A binder at this site has to cover exposed nonpolar side chains while accommodating the charged residues right beside them. The target is a HEPN domain-containing protein from Cyanobacteriota, and the site is a largely helical surface that runs into the loop ending the chain. The binder was a 125-residue nanobody. All structures and binding outcomes described here were computed, and none was measured.

Target sequence: MDYLADTWTPLIVQYKTAGDLLLSSNNSEAVAMPAIFLYRQCVELLLKRHILVSLEILQFPFEEFAKGYQKKHSLDYLFCSCQQLIDRLDRCDRAPENVADAIAYFQNLDPDSVSLRYPLRSDGSLFQVTLTEEMLNSVRSHLEQIATFFYEQYLVLITGHCE

Starting nanobody: QVQLVESGGGSVQAGGSLRLSCAASGTTLSDFLLGWFRQAPGKEREGVAALNPQTGRTYYADSVKGRFTVSLDNAKNTVYLQMNSLKPEDTALYYCAALDPKLYHYSPNNGLFYWGQGTQVTVSA

A model of the two together, with the target as the first chain:
Amino acid sequence: MDYLADTWTPLIVQYKTAGDLLLSSNNSEAVAMPAIFLYRQCVELLLKRHILVSLEILQFPFEEFAKGYQKKHSLDYLFCSCQQLIDRLDRCDRAPENVADAIAYFQNLDPDSVSLRYPLRSDGSLFQVTLTEEMLNSVRSHLEQIATFFYEQYLVLITGHCE
Amino acid sequence: QVQLVESGGGSVQAGGSLRLSCAASGTTLSDFLLGWFRQAPGKEREGVAALNPQTGRTYYADSVKGRFTVSLDNAKNTVYLQMNSLKPEDTALYYCAALDPKLYHYSPNNGLFYWGQGTQVTVSA
């Protein structure tokens, strides 16, 4: 099964790999914000990929994706849309609490794809991130929870129904 | 280097049973999302069964539900597809697949999955 959504996966892997390379460096503190932005971008792409494949299965034209989702950056909006499409397809349960919490983690860090790219948030407040091993493990763990859920949903969509 | 090798295919009469095996090397299958796919001549590859080893959840295509069972043997690092009550329409080349949820794998030729080479199942009326 060849979906247009599949063309998104290489970039997701590239962002994850690049983030991991930055944080494996001798001076990971100096590249913390770029690395975490790359992980946040993985989350945004995972959500959009799920929306796109869901719309393809429902036989909506690409224009529905382009109009409603392609230029959106709010993870809460995109995740809510994923949940609605999961309900509409009716093949498996909605995301569990740990995945919703993981989405909220990234949403709180960078709600509009501005906070990790600029020194100020959209409301003018100063954005600061303190790089710790605990924070890095948390970022990766949340990303892996989100990816696991949406890849499992993809398997459901191309295989059948949840038992 | 992840490699998947299917076995257990063959010819069987309708109503019969077969068990497919997929042995993995280069990784631990319980860290992956696992799937069985099939492709009949002139048709697109379709998902048959899938397993999340971390949760134990399984998924089946409607056409095989109740007849096929997917499972993982951690000690042998092998995923199985038990196929019962086989029908002629189950005739296909069967592939096992593994998907890395940690986002380390994509192949231009294979996409999200590591794929095996396939094993033929032929069900005669």
């Amino acid at each position: 099964m060849d979906y247009l959504a599949d063309t998104w996966t290489p970039l997701i892997v590239q962002y994850k790999t690049a983030g991991d390379l930055l944080l494996s460096s001798n001076n990971s503190e100096a590249v913390a914000m770029p690395a975490i932005f790359l992980y946040r971008q993985c989350v945004e792409l995972l959500l959009k990929r799920h929306i796109l494949v869901s719309l393809e299965i429902l036989q909506f034209p690409f224009e529905e994706f382009a109009k409603g989702y392609q230029k959106k950056h709010s993870l809460d909006y995109l995740f809510c849309s994923c949940q609605q499409l999961i309900d509409r397809l009716d093949r498996c349960d909605r995301a569990p609490e740990n995945v919703a919490d993981a989405i909220a983690y990234f949403q709180n860090l960078d709600p509009d794809s501005v906070s990790l790219r600029y020194p100020l948030r959209s409301d003018g407040s100063l954005f600061q991130v303190t790089l710790t091993e605990e924070m890095l493990n948390s970022v990766r763990s949340h990303l892996e929870q989100i990816a696991t859920f949406f890849y499992e949903q993809y398997l459901v969509l191309i295989t059948g129904h949840c038992e | 280097q992840v490699q998947l090798v299917e076995s257990g295919g063959g010819s069987v009469q309708a109503g019969g049973s077969l068990r497919l095996s997929c042995a993995a090397s280069g990784t631990t299958l319980s860290d992956f999302l696992l799937g069985w796919f099939r492709q009949a001549p002139g048709k697109e590859r379709e998902g048959v069964a899938a397993l999340n080893p971390q949760t134990g959840r399984t998924y089946y295509a409607d056409s095989v539900k109740g007849r096929f069972t997917v499972s993982l043997d951690n000690a042998k690092n092998t995923v199985y597809l038990q196929m019962n009550s086989l029908k002629p329409e189950d005739t296909a080349l069967y592939y096992c697949a593994a998907l890395d949820p940690k986002l380390y794998h994509y192949s231009p030729n294979n996409g999200l999955f590591y794929w095996g080479q396939g094993t033929q199942v032929t069900v005669s009326a």

Numbering is sequential along each chain and follows no antibody scheme. Each candidate was made from the best design so far, called the parent.

The first candidate carried Y106I/S107P/N110G in CDR3. Binder Tyr106 lay against target Thr9, Pro10 and Val13, while Ser107 and Asn110 had no stable contacts. Predicted binding showed a gain, and the candidate became the parent. Ile106 kept only Val13, Gly110 grazed target Pro10, and Pro107 stayed clear. Nearby, binder Leu103 reached Val13 and Tyr104 gained a hydrogen bond to target Glu144. The loop may have settled into a better shape, although no single change could be credited.

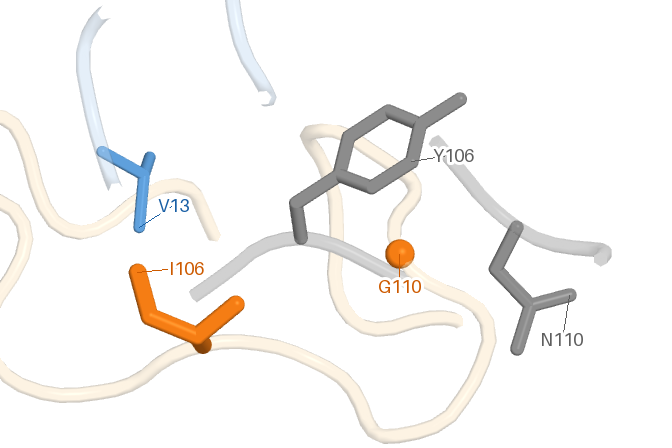
Y106I and N110G near target Val13, with the old binder laid onto the new pose, old side chains gray, new ones orange and target residues blue. Dashes in these pictures mark polar contacts in a single prediction; the description keeps to bonds found in a majority of the models.

L33Y/L34Y/N52F put aromatic rings into CDR1 and CDR2. Leu33 had rested on target Tyr151 and Glu152, Leu34 had brushed Leu155, and Asn52 had hydrogen-bonded to Glu152. With the parent as reference, modelled binding was far worse. The nanobody could not be placed reliably, so crowding by the rings and loss of the asparagine's bond remained only possible causes.

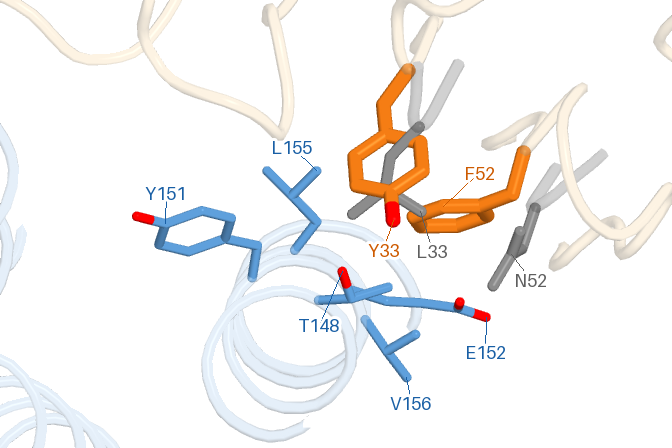
L33Y and N52F with target Tyr151, Glu152 and Leu155.

T58A/Y59P/L112Q altered CDR2 and CDR3. The Thr58 backbone had paired with that of target Glu163, Tyr59 had hydrogen-bonded to Glu152 and covered Val156, His161 and Cys162, and Leu112 had met target Tyr151 and Tyr154. The predicted advantage went to the parent. Ala58 lost the pairing, Pro59 retained Val156 and Cys162, and Gln112 left Tyr154 while reaching target Thr9 and bonding to Arg49. Proline may have distorted the strand, or glutamine may have suited the aromatic surface less well.

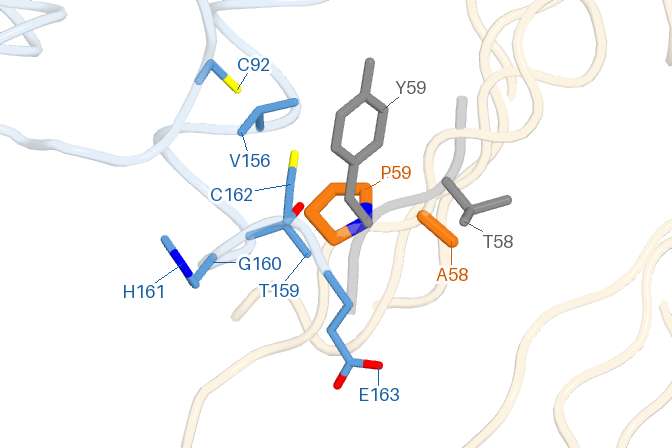
Y59P and T58A with target Val156, His161, Cys162 and Glu163.

In L33F/Y59Q/Y104W, the replaced residues were the leucine on target Tyr151 and Glu152 and the tyrosines bonded to target Glu152 and Glu144. Together the changes severely compromised predicted affinity. Phe33 added target Thr148 and Gln59 lay along Val156, Thr159 and Gly160, but Trp104 only skimmed Lys16, Asp20 and Glu144. The backbone hydrogen bonds of binder Thr58 and Lys102 also disappeared, suggesting a poorer fit at both ends of the site.

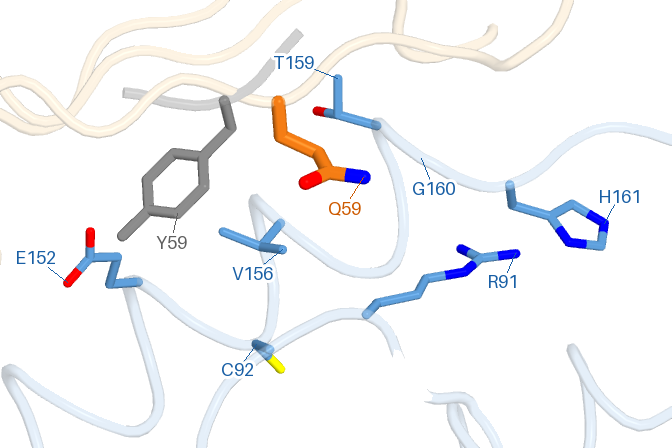
Y59Q with target Glu152, Val156, Thr159 and Gly160.

S30R/T55K/Y104T replaced Ser30, which had no lasting contact, Thr55, at the fringe of target Glu152, and Tyr104, the partner of target Glu144. The computed result for binding was a loss relative to the parent. Arg30 found no partner, Lys55 formed a salt bridge with Glu152, and Thr104 merely grazed target Lys16. The new bridge may not have repaid the loss of the tyrosine's contact.

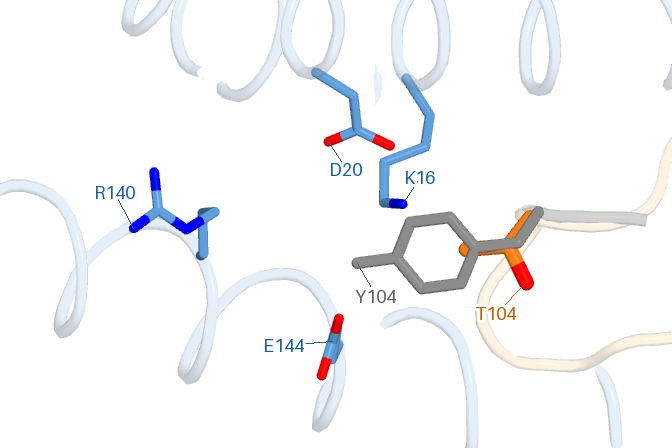
Y104T with target Lys16, Asp20, Arg140 and Glu144.

N109D changed an amide to a carboxylate at a CDR3 position with no persistent target contact. Compared with the parent, the candidate was predicted to bind better, and it was carried forward. Asp109 made no persistent contact either, so the contacts did not explain the gain.

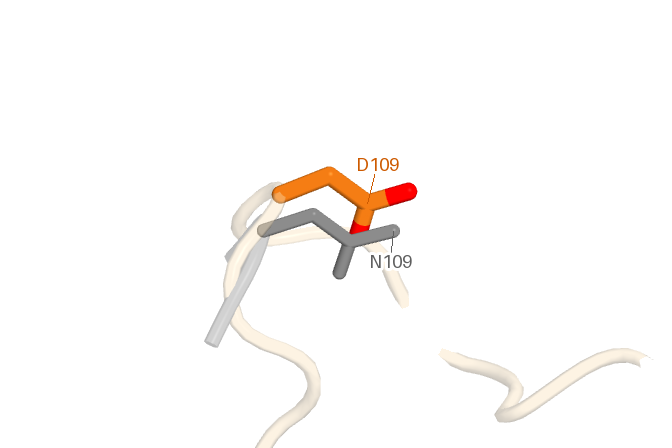
N109D, with no target residue close enough to be drawn.

L34I/R57V/Y59V introduced β-branched side chains. Leu34 had lightly touched target Leu155, while in CDR2 both Arg57 and Tyr59 had engaged target Glu152, by a salt bridge and a hydrogen bond respectively. The advantage in modelled binding went to the candidate, which became the parent. Ile34 stayed peripheral, Val57 leaned on Glu152, and Val59 fitted against target Val156, Thr159, Gly160 and His161. Binder Thr55 gained a hydrogen bond to Glu152, although Gly47 lost its backbone bond to target Ile158. The compact valines plausibly let CDR2 sit closely on the helix end while threonine served the carboxylate.

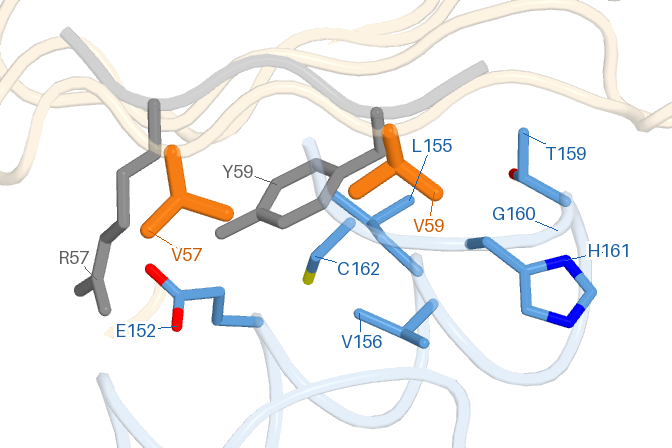
Y59V and R57V with target Glu152, Val156, Thr159, Gly160 and His161.

V57N put an amide in place of the valine lying against target Glu152. This change weakened the expected affinity. Asn57 hydrogen-bonded to Glu152, but binder Thr55 lost its own bond to that residue, and Tyr60 lost its backbone pairing with target His161. The new bond apparently came at the expense of a better arrangement around it.

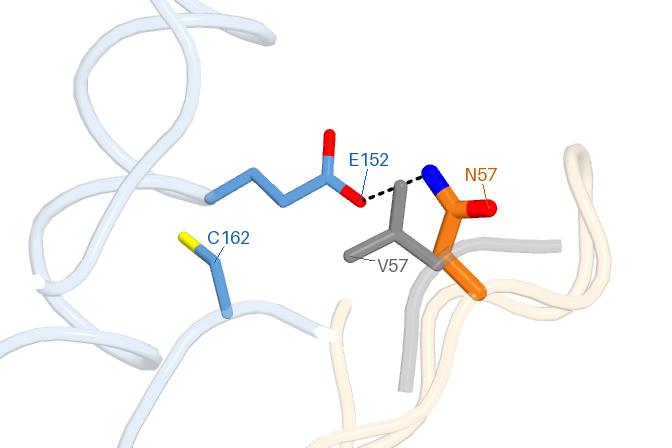
V57N with target Glu152 and Cys162.

P101Y/K102Y/L103Y replaced a stretch of CDR3. Pro101 had sat on target Thr148, Lys102 had touched Glu144 and bonded through its backbone to Lys16, and Leu103 had lain among target Val13, Lys16 and Tyr151. Predicted binding showed a large loss relative to the parent. No dependable complex emerged. Consecutive tyrosines may have been too bulky for a segment lying so close to the helices.

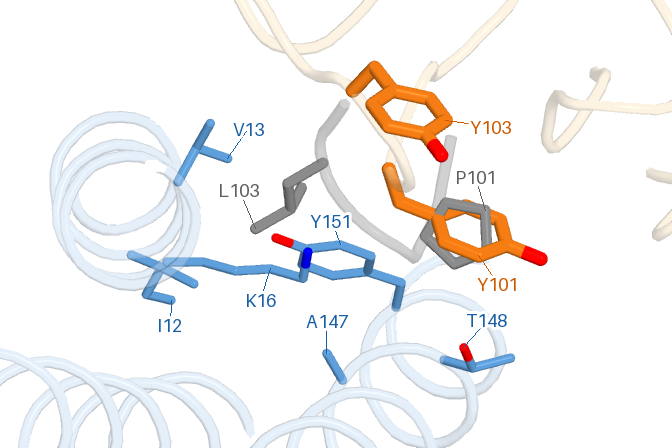
P101Y and L103Y with target Val13, Lys16, Thr148 and Tyr151.

L33I/A50D/F113I changed binder residues that all touched target Leu155, with Phe113 also covering Tyr154 and Ile158. Against the parent, computed binding was far worse. The model left the binding geometry unresolved. Burying the charge of Asp50 against a leucine was a plausible cost, as was removing the Phe113 ring.

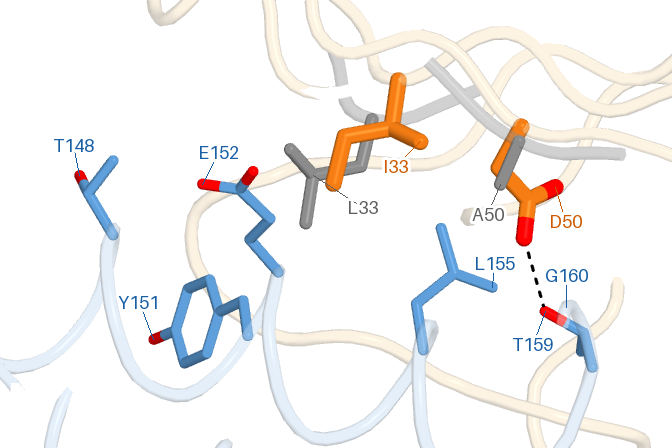
L33I and A50D with target Tyr151, Glu152, Leu155 and Thr159.

P101K exchanged only the proline resting on target Thr148. The binding prediction favored the parent by a wide margin. Although no trustworthy placement was obtained, the single change showed that this position mattered in its own right. Proline probably supplied a compact contact and a backbone restraint that a long, flexible lysine could not.

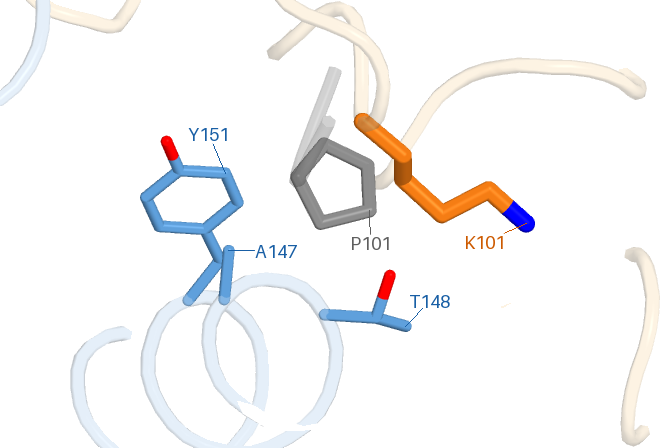
P101K with target Ala147, Thr148 and Tyr151.

In N52K/L99F/P101N, the original residues had contacted target Glu152, Tyr151 and Thr148, respectively. Introduced together, the changes sharply reduced predicted affinity. The complex was too uncertain for contacts to be assigned, including any between Lys52 and the oppositely charged Glu152. Loss of the proline may have sufficed, given P101K, but the other changes could have contributed.

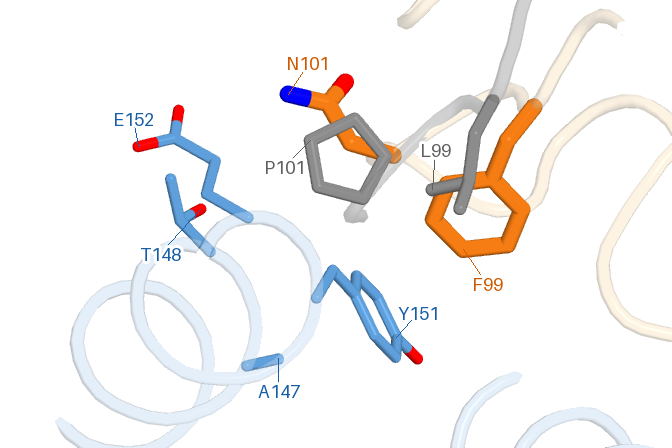
P101N and L99F with target Ala147, Thr148, Tyr151 and Glu152.

L33F/I34T/I106R replaced Leu33, which spanned target Tyr151, Glu152 and Leu155, Ile34, at the edge of Leu155, and Ile106, on target Val13. The outcome for modelled binding was a large loss. Phe33 no longer reached Leu155, Thr34 remained marginal, and Arg106 formed a hydrogen bond with target Thr17 and a salt bridge with Asp20. Binder Thr55 and Val57 lost their hold on Glu152. The ring at position 33 may have displaced CDR2, and the arginine's new bonds evidently did not rescue the combination.

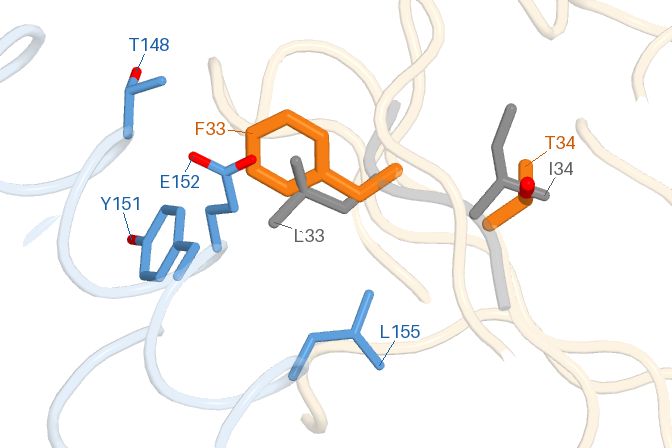
L33F and I34T with target Thr148, Tyr151, Glu152 and Leu155.

L103V shortened the CDR3 side chain lodged among target Val13, Lys16 and Tyr151. Relative to the parent, binding was predicted to be far worse. Val103 kept the same neighbors, but binder Leu33 lost Tyr151, and Thr55 and Val57 lost their interactions with target Glu152. New contacts, including a backbone bond between binder Pro101 and target Thr148, did not compensate. The nanobody may have shifted to seat the shorter residue.

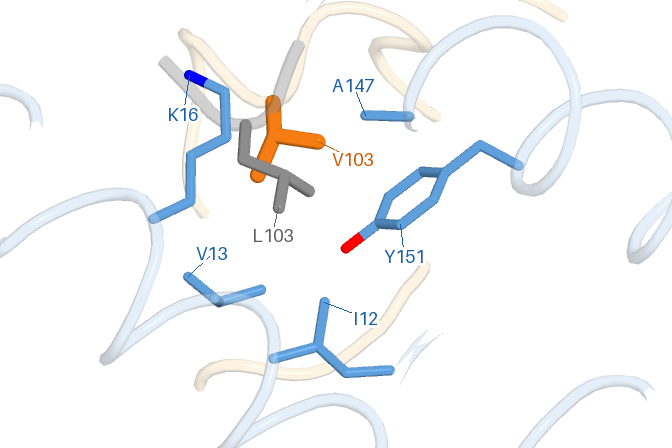
L103V with target Ile12, Val13, Lys16, Ala147 and Tyr151.

P101R/L103M/F113Y changed that same leucine, the proline on target Thr148, and the phenylalanine over target Tyr154, Leu155 and Ile158. The parent held a large advantage in computed binding. No credible arrangement of the chains was found. The result agreed with the earlier proline replacements, but left the effects of methionine and the added hydroxyl unknown.

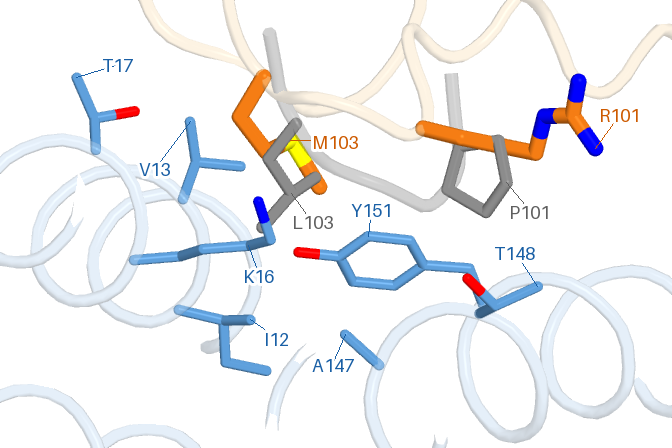
L103M and P101R with target Val13, Lys16, Thr148 and Tyr151.

I34G/N52K/L112F replaced Ile34, which grazed target Leu155, Asn52, bonded to Glu152, and Leu112, set against Tyr151 and Tyr154. Expected affinity was greatly diminished. The nanobody's position was left in doubt. Glycine may have loosened the base of CDR1, and the larger lysine and phenylalanine may have fitted poorly.

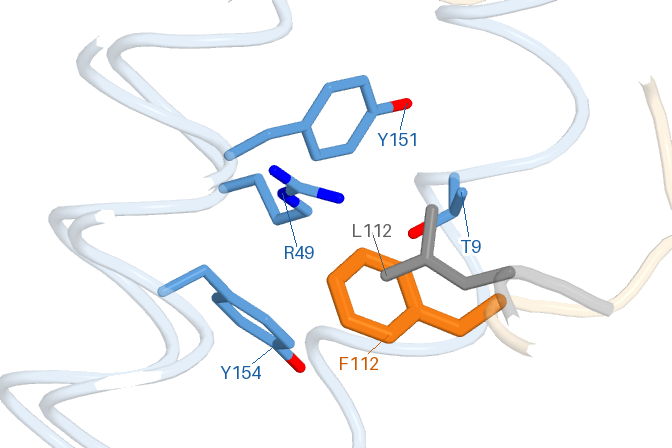
L112F with target Thr9, Arg49, Tyr151 and Tyr154.

Y104K/L112Y/F113R altered the tyrosine bonded to target Glu144 and the nonpolar pair covering target Tyr151, Tyr154, Leu155 and Ile158. Predicted binding fell far below that of the parent. New contacts could not be established. Placing a charged arginine over the hydrophobic patch was a likely penalty, though it was not isolated.

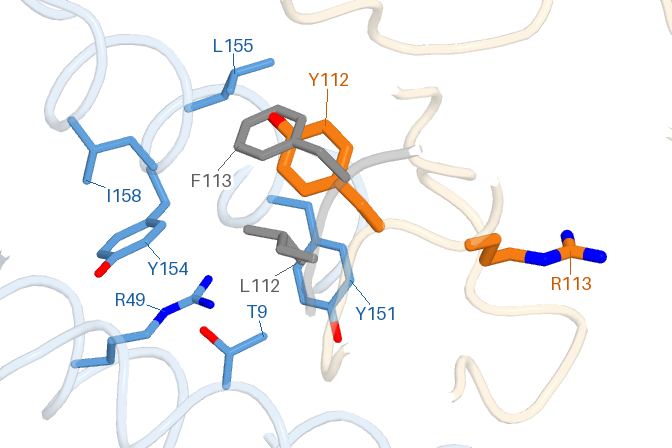
L112Y and F113R with target Tyr151, Tyr154, Leu155 and Ile158.

L103T put a small polar residue where leucine had touched target Val13, Lys16 and Tyr151. With the parent as reference, modelled binding was much worse. Thr103 kept Tyr151 and hydrogen-bonded to Lys16 but gave up Val13, and binder Tyr104 came away from target Glu144. Because nonpolar valine had also fared badly, leucine's length and shape seemed to matter beyond its hydrophobicity.

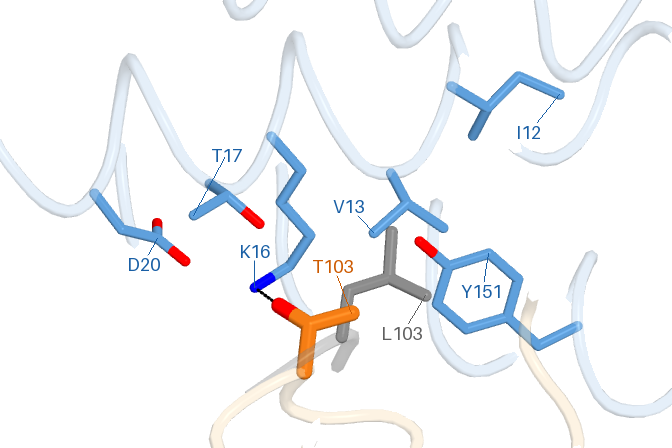
L103T with target Ile12, Val13, Lys16 and Tyr151.

The best design overall carried L34I/R57V/Y59V/Y106I/S107P/N109D/N110G. It was predicted to bind far better than the starting nanobody, and its interface was modelled with confidence.

Final sequence: QVQLVESGGGSVQAGGSLRLSCAASGTTLSDFLIGWFRQAPGKEREGVAALNPQTGVTVYADSVKGRFTVSLDNAKNTVYLQMNSLKPEDTALYYCAALDPKLYHIPPDGGLFYWGQGTQVTVSA

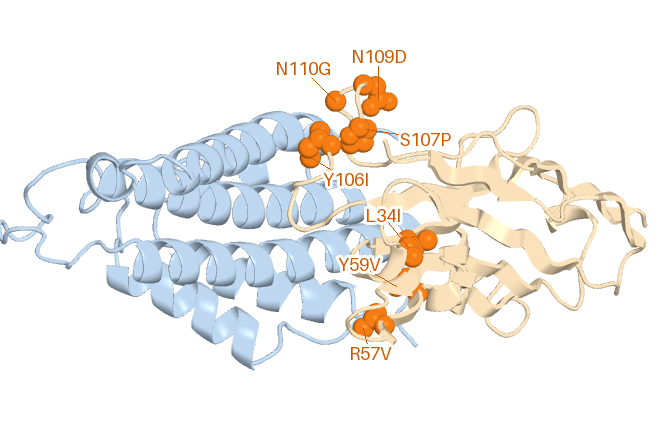
The whole final complex, with the target pale blue, the binder pale orange and side chains that differ from the start shown as orange spheres.

The predictions favored a closely fitted nonpolar cover for target Tyr151, Tyr154, Leu155 and Ile158, supplied by binder Leu33, Phe37, Ala50, Leu99, Leu112 and Phe113. Single changes gave the clearest support to proline at binder position 101, against target Thr148, and leucine at 103, reaching Val13, Lys16 and Tyr151. They also favored valine over asparagine at 57 and, for reasons not evident from the contacts, aspartate at 109. Valine at 59, on the end of the target helix, and the CDR3 set of Ile106, Pro107 and Gly110 were supported only in combinations.

The target's acidic residues were best served by neutral hydrogen-bond donors, with binder Asn52 and Thr55 at Glu152 and Tyr104 at Glu144, while the backbones of binder Thr58 and Tyr60 held the target's terminal loop. The predictions argued against replacing Pro101 or shortening Leu103 and, on the weaker evidence of combined changes, against adding bulk or charge over the nonpolar patch. They did not reward a new hydrogen bond or salt bridge that came at the cost of the surrounding fit.